# Nanobody mutants at the surface of an MmcQ/YjbR family protein

The target was an MmcQ/YjbR family DNA-binding protein from Paracoccaceae, possibly a single domain of it, and the binder was a 114-residue nanobody. All structures and binding effects described here were predicted by computation, not measured.

Target sequence: MQTTLSDMFARLIDTHCATLPGAVAEQPFGPDTQVWKIGGRMFAAHTRGANGVSVKCADGATAQRLIQTRKAISAPYLKRGGWVMFLWENTRPEELRWRLTDSYMIVRSGLPCERQAELPPPPPIRGRAAGA

Starting nanobody: QVQLVESGGGLVQAEGSLRLSCLVSGDFIFLFPLGWYRQAPGKQREFVARIEASGRTEYADSVRGRFTISKDNSKKTLYLQMGSLQPEDTAVYYCRLALFISYWGQGTQVTVSS

Predicted starting complex, target first:
Amino acid sequence: MQTTLSDMFARLIDTHCATLPGAVAEQPFGPDTQVWKIGGRMFAAHTRGANGVSVKCADGATAQRLIQTRKAISAPYLKRGGWVMFLWENTRPEELRWRLTDSYMIVRSGLPCERQAELPPPPPIRGRAAGA
Amino acid sequence: QVQLVESGGGLVQAEGSLRLSCLVSGDFIFLFPLGWYRQAPGKQREFVARIEASGRTEYADSVRGRFTISKDNSKKTLYLQMGSLQPEDTAVYYCRLALFISYWGQGTQVTVSS
């Protein structure tokens, strides 16, 4: 079985997101796009064969800063609402894992408090603030 | 807004060649997989060829060795070079972009006469 770079990164994303407490995978847009949700809200999406993963930022200003500094690009189809796409070629695997966890925490923290209490405890914080 | 416009279809004799084009509007055309599908009368739409963002290609067994998918980023165009055409290749050919949802063109008719 031959594995492409795209396949390797898709597996990395799914493996990491599966470790995030309460995260679930769905395919609401069809079989080609994997969507990861927490509390019913999307925090990551990637399409099989594409060059990146779309994640949520804290706000629109944060997303614009990442785009302006070329750390990410505008998330196609999701350009409203603080979404960006990190590209495989521009993002190391460990940073990608951190960006996925950051997006998960942002979306999770935006849920109503009673909804958050129904979820498993969030992962430990390693003393790193959400991107900057 | 994502739009896909196919062209290049037509009538061709068996064993002939034809090149289909798909113009894709949008800045992110090549960060996502693009492909060709076809639908013959009375049949389900079937996969023909796909090109991933990496450039990796995949072909249906029925067209392997005869068809070549390619793309040109500067022209925002996806191509399907079809050779050794047979009457069984007669169909409407559709361009597909696999974004969050699939986007499809309107299709272009290819008719192969014997």

The site consisted mostly of target loops, spanning F29 to D32, R48 to N51 and I73 to L78, together with strand residues T33, A45, T47, M85 and L87 and the helical D7. Numbering is sequential along each chain and follows no antibody scheme. All mutations were in the binder, and each mutant was compared with the working design, the best obtained up to that point.

## CDR1 and CDR3 across the site

With P33I+F100L, the predicted association with the target deteriorated sharply. Binder P33 in CDR1 had rested against target G49 and A50, while F100 in CDR3 had contacted target F29, T33, A45, Y77 and L78. The mutant could not be placed reliably. Losing the rigid proline or shrinking the aromatic side chain could have been responsible, and the starting design was retained.

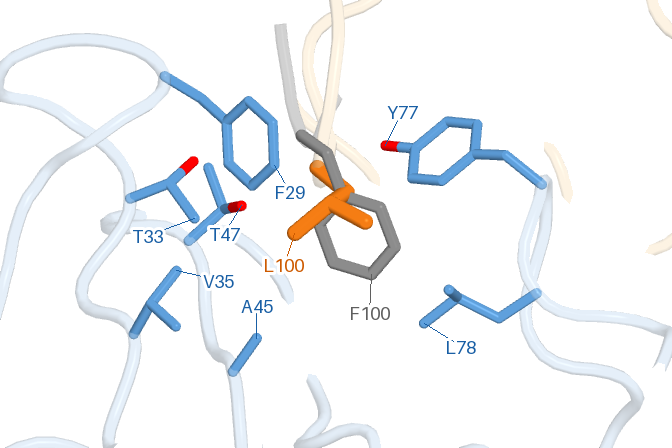
F100L is shown with target F29, T33, A45, Y77 and L78, with the old side chain in gray, the new one in orange and target residues in blue. Throughout, dashed lines are the polar contacts of just the one model drawn; the text counts only contacts that most of the models share.

The F32Y+S102F change seemed to do little to predicted binding. In CDR1, tyrosine met the same target residues as phenylalanine: T47, A50, P76 and M85. In CDR3, position 102 only grazed target D32 with either side chain. Neither the added hydroxyl nor the added ring found a new partner, and the pair was not adopted.

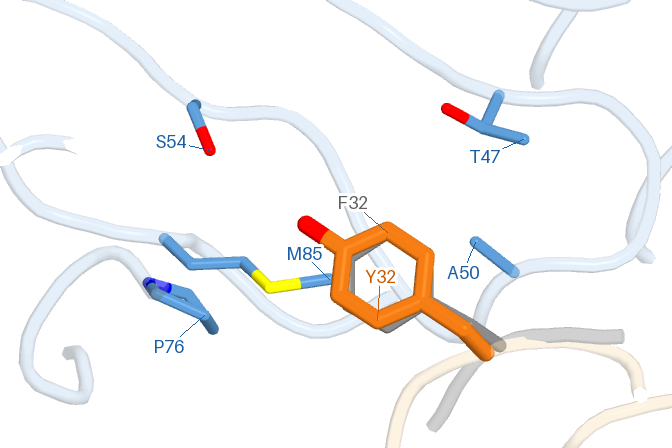
F32Y is shown with target T47, A50, P76 and M85.

L99M+Y103N rendered the binder more potent in the prediction. In CDR3, L99 had made a backbone hydrogen bond to target T33, whereas M99 lay against target P76 and Y77. At position 103, packing on target Y77 gave way to a hydrogen bond with it. A flexible nonpolar chain and a small amide may have suited a tyrosine that offers both a ring and a hydroxyl. This mutant became the working design.

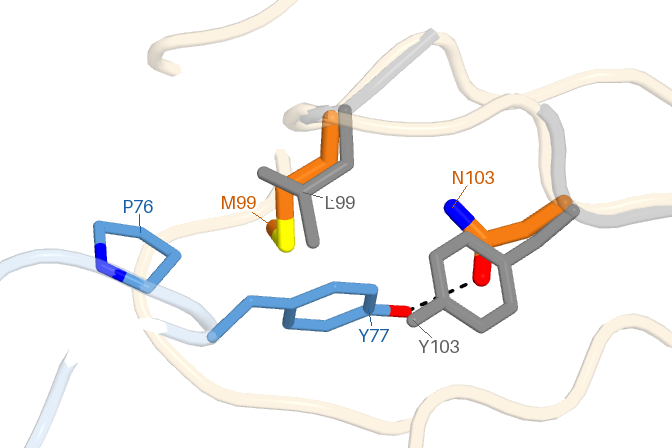
L99M+Y103N is shown with target P76 and Y77.

## CDR1 beside target N51 and I73

Introduced into the binder, F28L+L31H gave an improved computed affinity. Position 28 exchanged contact with target I73 for target P76. H31 kept the leucine's backbone hydrogen bond and packing with target N51, added a second hydrogen bond to it, and reached target I73 and L87. The backbone of binder F30 also bonded to target N51, and binder F100 gained contact with target T33. Histidine plausibly suited this border between polar and nonpolar surface, although it was not tested alone. Both mutations were kept.

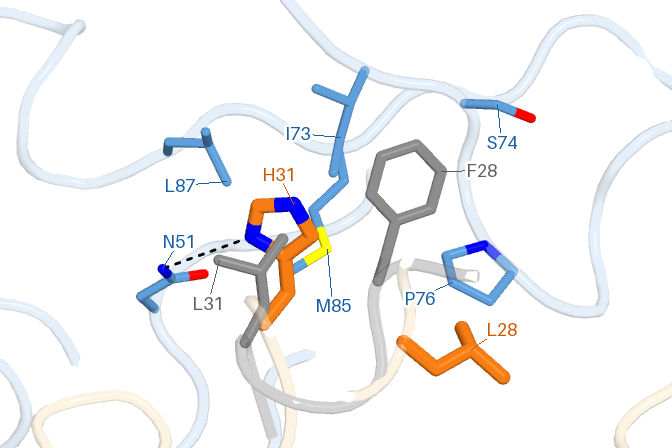
F28L+L31H is shown with target N51, I73, P76 and L87.

With H31L+N103Y, which restored two starting residues, the modelled association weakened. L31 retained the backbone bond to target N51 but lost the second hydrogen bond and packed only against target I73. Y103 made no lasting contact in place of the asparagine's bond to target Y77. A salt bridge from binder R56 to target D7 and contact between binder F100 and target M42 apparently did not compensate, and the mutant was set aside.

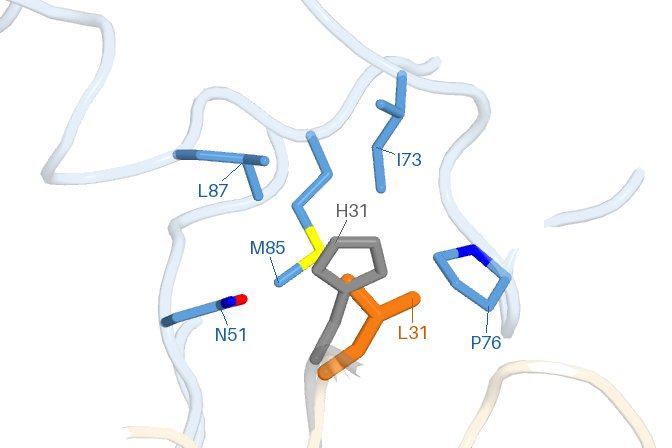
H31L is shown with target N51, I73 and L87.

The I29L+H31L change was predicted to hurt binding badly. Binder position 29 stayed clear of the target with either residue, while L31 again gave up the extra bond to target N51 and the packing on target N51 and L87. This pointed toward the histidine, though I29L might also have altered the shape of CDR1. The working design was unchanged.

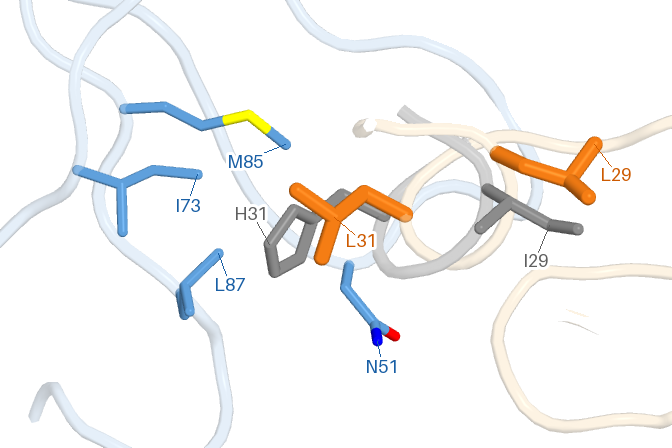
I29L+H31L is shown with target N51, I73, M85 and L87.

## CDR3 and CDR2 around target D32 and R48

L28A+F100L made the binder more potent by prediction. Both side chains lost contacts: A28 no longer reached target P76, and L100 kept target F29, Y77 and L78 but released T33 and A45. Elsewhere, binder R56 and E58 formed salt bridges with target D7 and R48, respectively, and the M99 backbone bonded to target T47. The smaller residues may have let the nanobody settle more favorably. The pair was carried forward, and its tolerance of F100L cast suspicion on P33I in the first mutant.

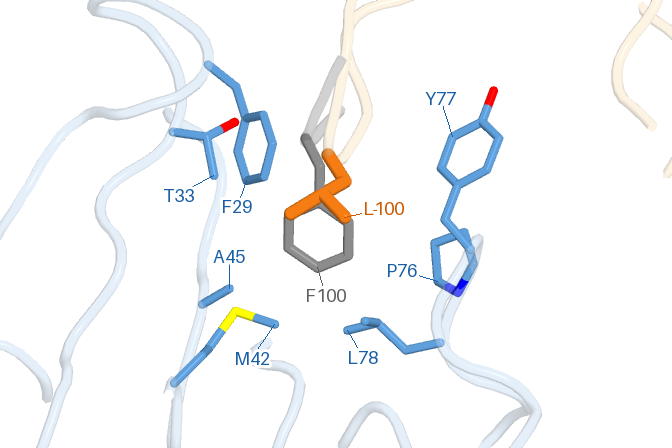
F100L is shown with target F29, T33, A45, Y77 and L78.

Introduced next, L34V+S102Y raised the predicted affinity. Neither L34 nor V34 in CDR1 engaged the target, and S102 had made no persistent contact. Y102 lay against target P31 and D32 and formed two hydrogen bonds to D32, one with its backbone. The backbone bond to target T33 passed from binder M99 to L100, and M99 lost its bond to target T47. Phenylalanine had barely reached target D32 in an earlier background, suggesting a role for the tyrosine hydroxyl, though V34 may have contributed indirectly. Both mutations entered the working design.

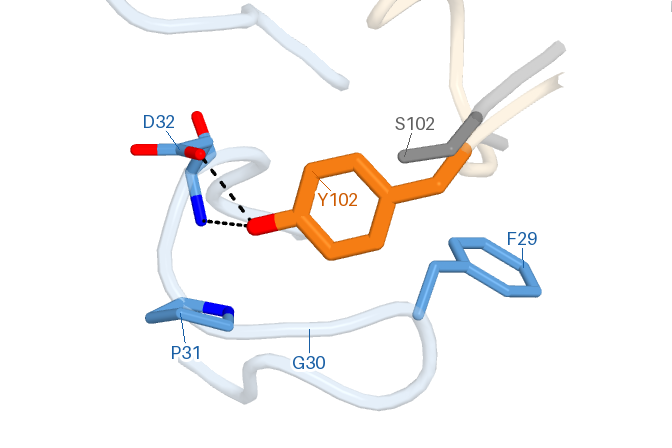
S102Y is shown with target F29, G30, P31 and D32.

With E58Q+Y102H, the computed association declined. E58 in CDR2 had by then only brushed target R48, and the neutral Q58 had no stable partner. H102 kept none of the tyrosine's contacts with target P31 and D32, perhaps because it was too short. The links from binder R56 to target D7 and binder L100 to target T33 also disappeared. Neither mutation was retained.

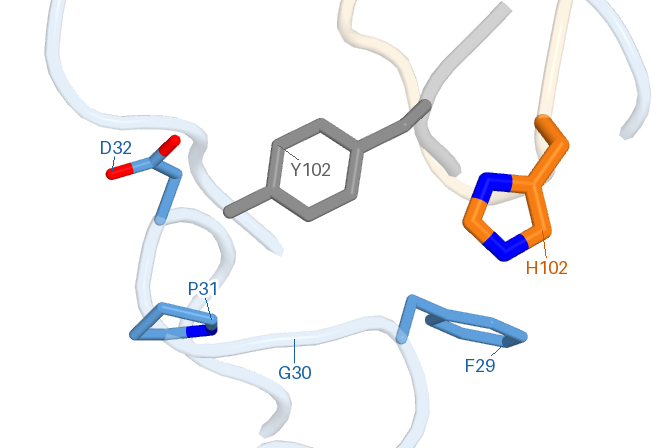
Y102H is shown with target F29, G30, P31 and D32.

The R50W+A98W change seemed to hurt predicted binding severely. In CDR2, W50 packed against target R48, removing a close approach of two positive charges. In CDR3, where A98 had just grazed target T47, W98 contacted and hydrogen-bonded to target D32. However, the salt bridges from binder R56 to target D7 and binder R96 to target D32 were lost, as was the L100 backbone bond to target T33. The bulky rings may have displaced better interactions than they supplied, and the mutant was discarded.

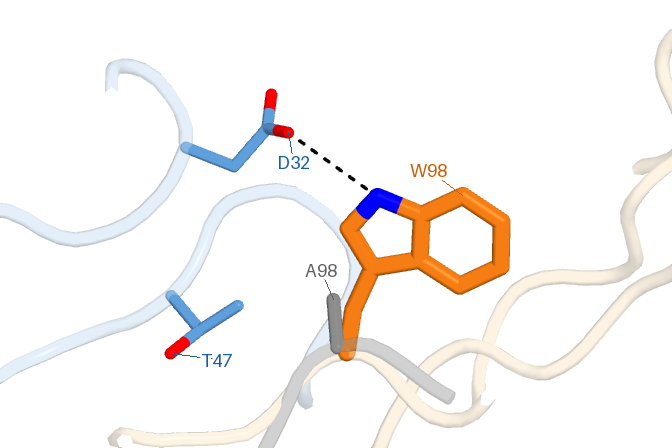
A98W is shown with target D32 and T47.

F30I+M99R rendered the binder far less potent in the model. Binder position 30 scarcely touched target N51 before or after. R99 kept contact with target Y77 but not P76, bringing a charge to a largely nonpolar patch, which was probably unfavorable. Binder F32 gained contact with target T47 and Y77, and binder L97 with target Y77, but the R56 and R96 salt bridges broke and binder L100 left target F29. The working design stood.

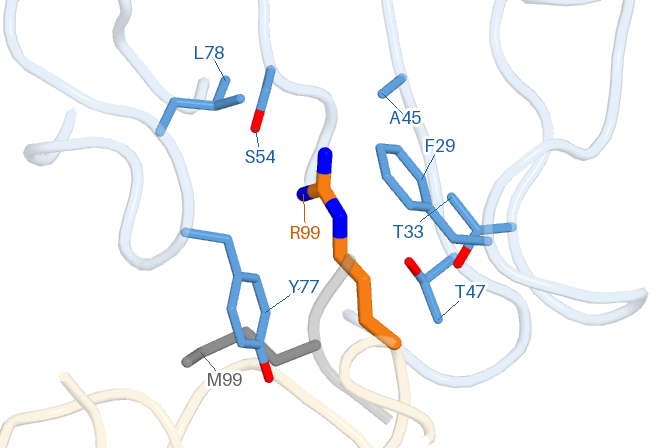
M99R is shown with target F29, T33, T47, Y77 and L78.

## CDR1 along the target loop from G49 to N51

Introduced into this later working design, I29L+H31L gave a greatly compromised predicted affinity. Position 29 remained out of contact. L31 lay against target I73 and M85 and held target N51 by the backbone bond alone. Binder R56 lost its salt bridge, and backbone bonds from binder M99 to target T33 and T47 replaced the one from L100 to target T33. The intervening gains had evidently not made this pair tolerable, and it was again dropped.

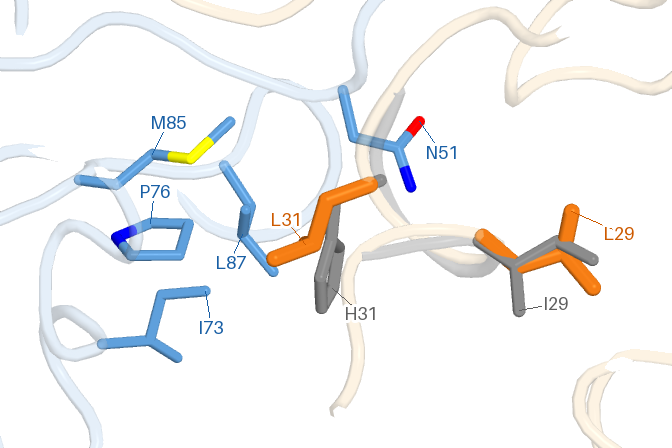
I29L+H31L is shown with target N51, I73, M85 and L87.

With H31L+P33L, the modelled association deteriorated markedly. Binder H31 had engaged target N51, I73 and L87, and binder P33 had fitted against target T47, G49 and A50. No reliable binding mode emerged for the mutant, which was rejected. Other H31L mutants had stayed docked, so the proline replacement was the likelier source of the disruption.

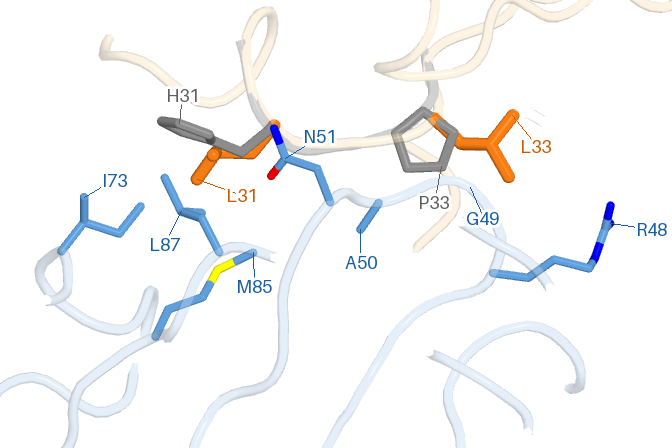
H31L+P33L is shown on the earlier design's pose with target G49, A50, N51, I73 and L87.

The P33S+S54H change was computed to be very harmful. S54 in CDR2 had made no regular target contact, whereas P33 sat directly on the target loop. Again the binder had no dependable position, and the pair was not kept. Since small, polar serine fared like the larger hydrophobic replacements, proline's ring and restricted backbone may have mattered more than size, although S54H could have contributed.

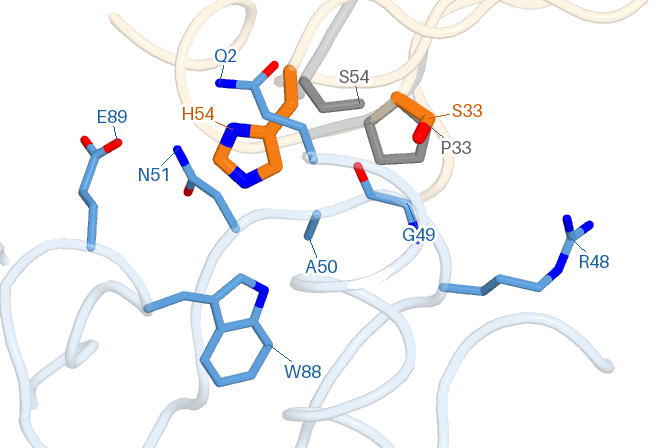
P33S+S54H is shown on the earlier design's pose with target R48, G49, A50 and N51.

P33N+E52T left the binder much less potent by prediction. Binder P33 and E52, the latter in CDR2, had both lain against target G49. The mutant adopted a different pose, in which N33 merely grazed target A25 and T52 had no consistent contact. Removing both supports probably loosened the hold on that loop, and the mutant was passed over.

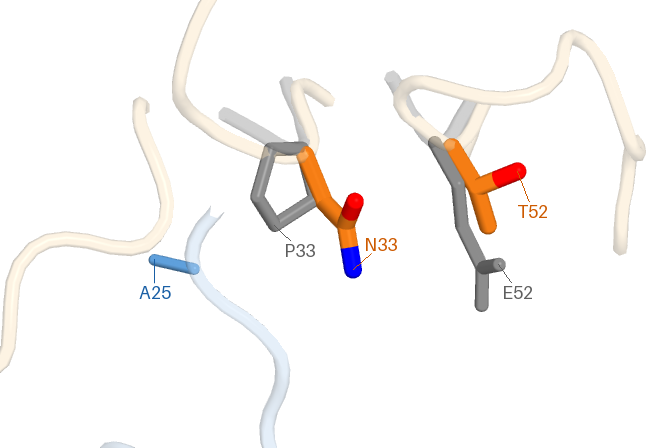
P33N+E52T is shown near target A25, with the old binder laid onto the new pose.

Introduced together, H31Y+Y102M gave a far lower computed affinity. Y31 preserved the packing on target N51, I73 and L87 and the backbone bond, but not the second hydrogen bond to N51. M102 only skimmed target F29, abandoning target P31 and D32. Backbone bonding shifted from binder L100 back to M99. Nonpolar contact apparently could not replace the lost hydrogen bonds, though the cost could not be divided between the two positions. Neither mutation was adopted.

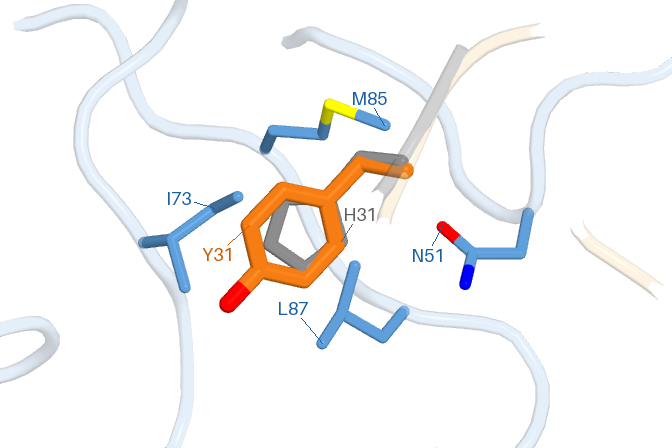
H31Y is shown with target N51, I73, M85 and L87.

With H31L+V34A, the predicted association fell steeply. L31 kept the backbone bond to target N51 but lacked the second bond and packed only on target L87. The bond to target T33 moved from binder L100 to M99. Position 34 touched the target in neither form, so any effect of alanine was presumably internal to the nanobody. The working design was retained.

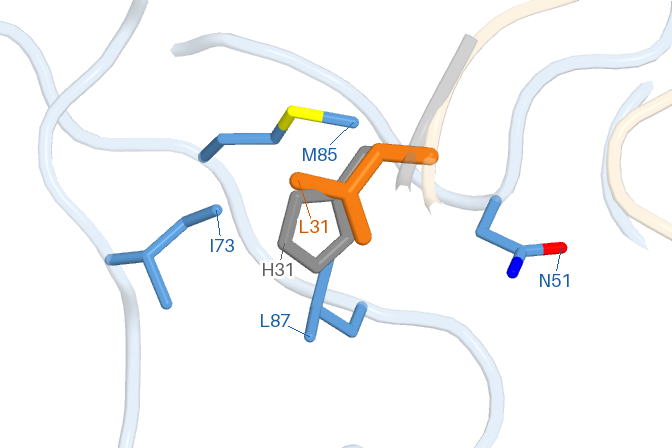
H31L is shown with target N51, I73, M85 and L87.

The A28L+H31L change was expected to hurt binding greatly. L28 regained contact with target P76, but L31 lost the extra bond to target N51 and packed only against target I73. Backbone bonds from binder M99 to target T33 and T47 again replaced that from L100. The restored nonpolar contact did not appear to offset the missing histidine, and the pair was rejected.

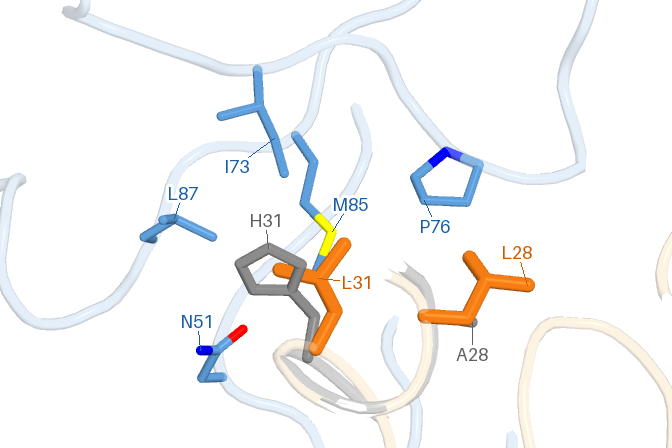
A28L+H31L is shown with target N51, I73, P76 and L87.

## The assembled interface

The best design was the one reached with L34V+S102Y, carrying F28A+L31H+L34V+L99M+F100L+Y102 in place of serine, together with Y103N. It was predicted to bind far better than the starting nanobody, with a confidently modelled interface.

Final nanobody: QVQLVESGGGLVQAEGSLRLSCLVSGDAIFHFPVGWYRQAPGKQREFVARIEASGRTEYADSVRGRFTISKDNSKKTLYLQMGSLQPEDTAVYYCRLAMLIYNWGQGTQVTVSS

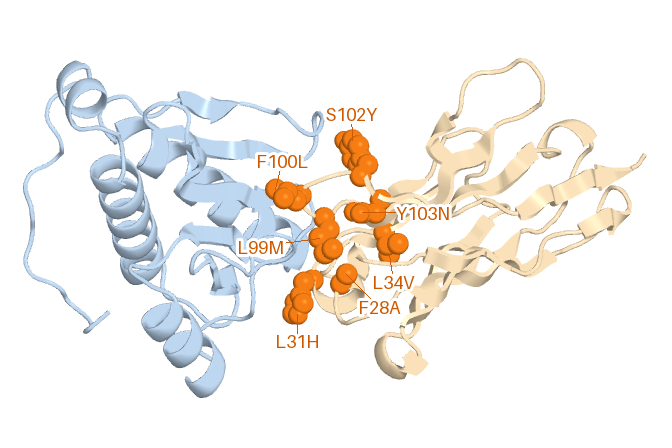
The final complex is shown with the target in pale blue, the binder in pale orange and the side chains that differ from the start as orange spheres.

Because mutations came in pairs, preferences at single positions remained inferences. In CDR1, the predictions favored histidine at 31, which hydrogen-bonded to target N51 while packing against target I73 and L87. They also favored proline at 33 against target T47, G49 and A50. An aromatic residue at 32 covered target P76 and M85, and position 28 needed no bulk.

In CDR3, they favored uncharged, nonpolar side chains at 99 to 101 against target F29, P76 and Y77, with leucine sufficient at 100. Tyrosine at 102 supplied both packing and hydrogen bonds at target P31 and D32, and asparagine at 103 bonded to target Y77. Binder E52 and A53 held the loop at target G49, while salt bridges joined binder R56 to target D7 and binder R96 to target D32.

The predictions argued against replacing binder P33, H31 or Y102, placing arginine at 99, or introducing tryptophans at 50 and 98 together. Overall, they favored closely fitting side chains that satisfied the target's polar groups over added hydrophobic bulk.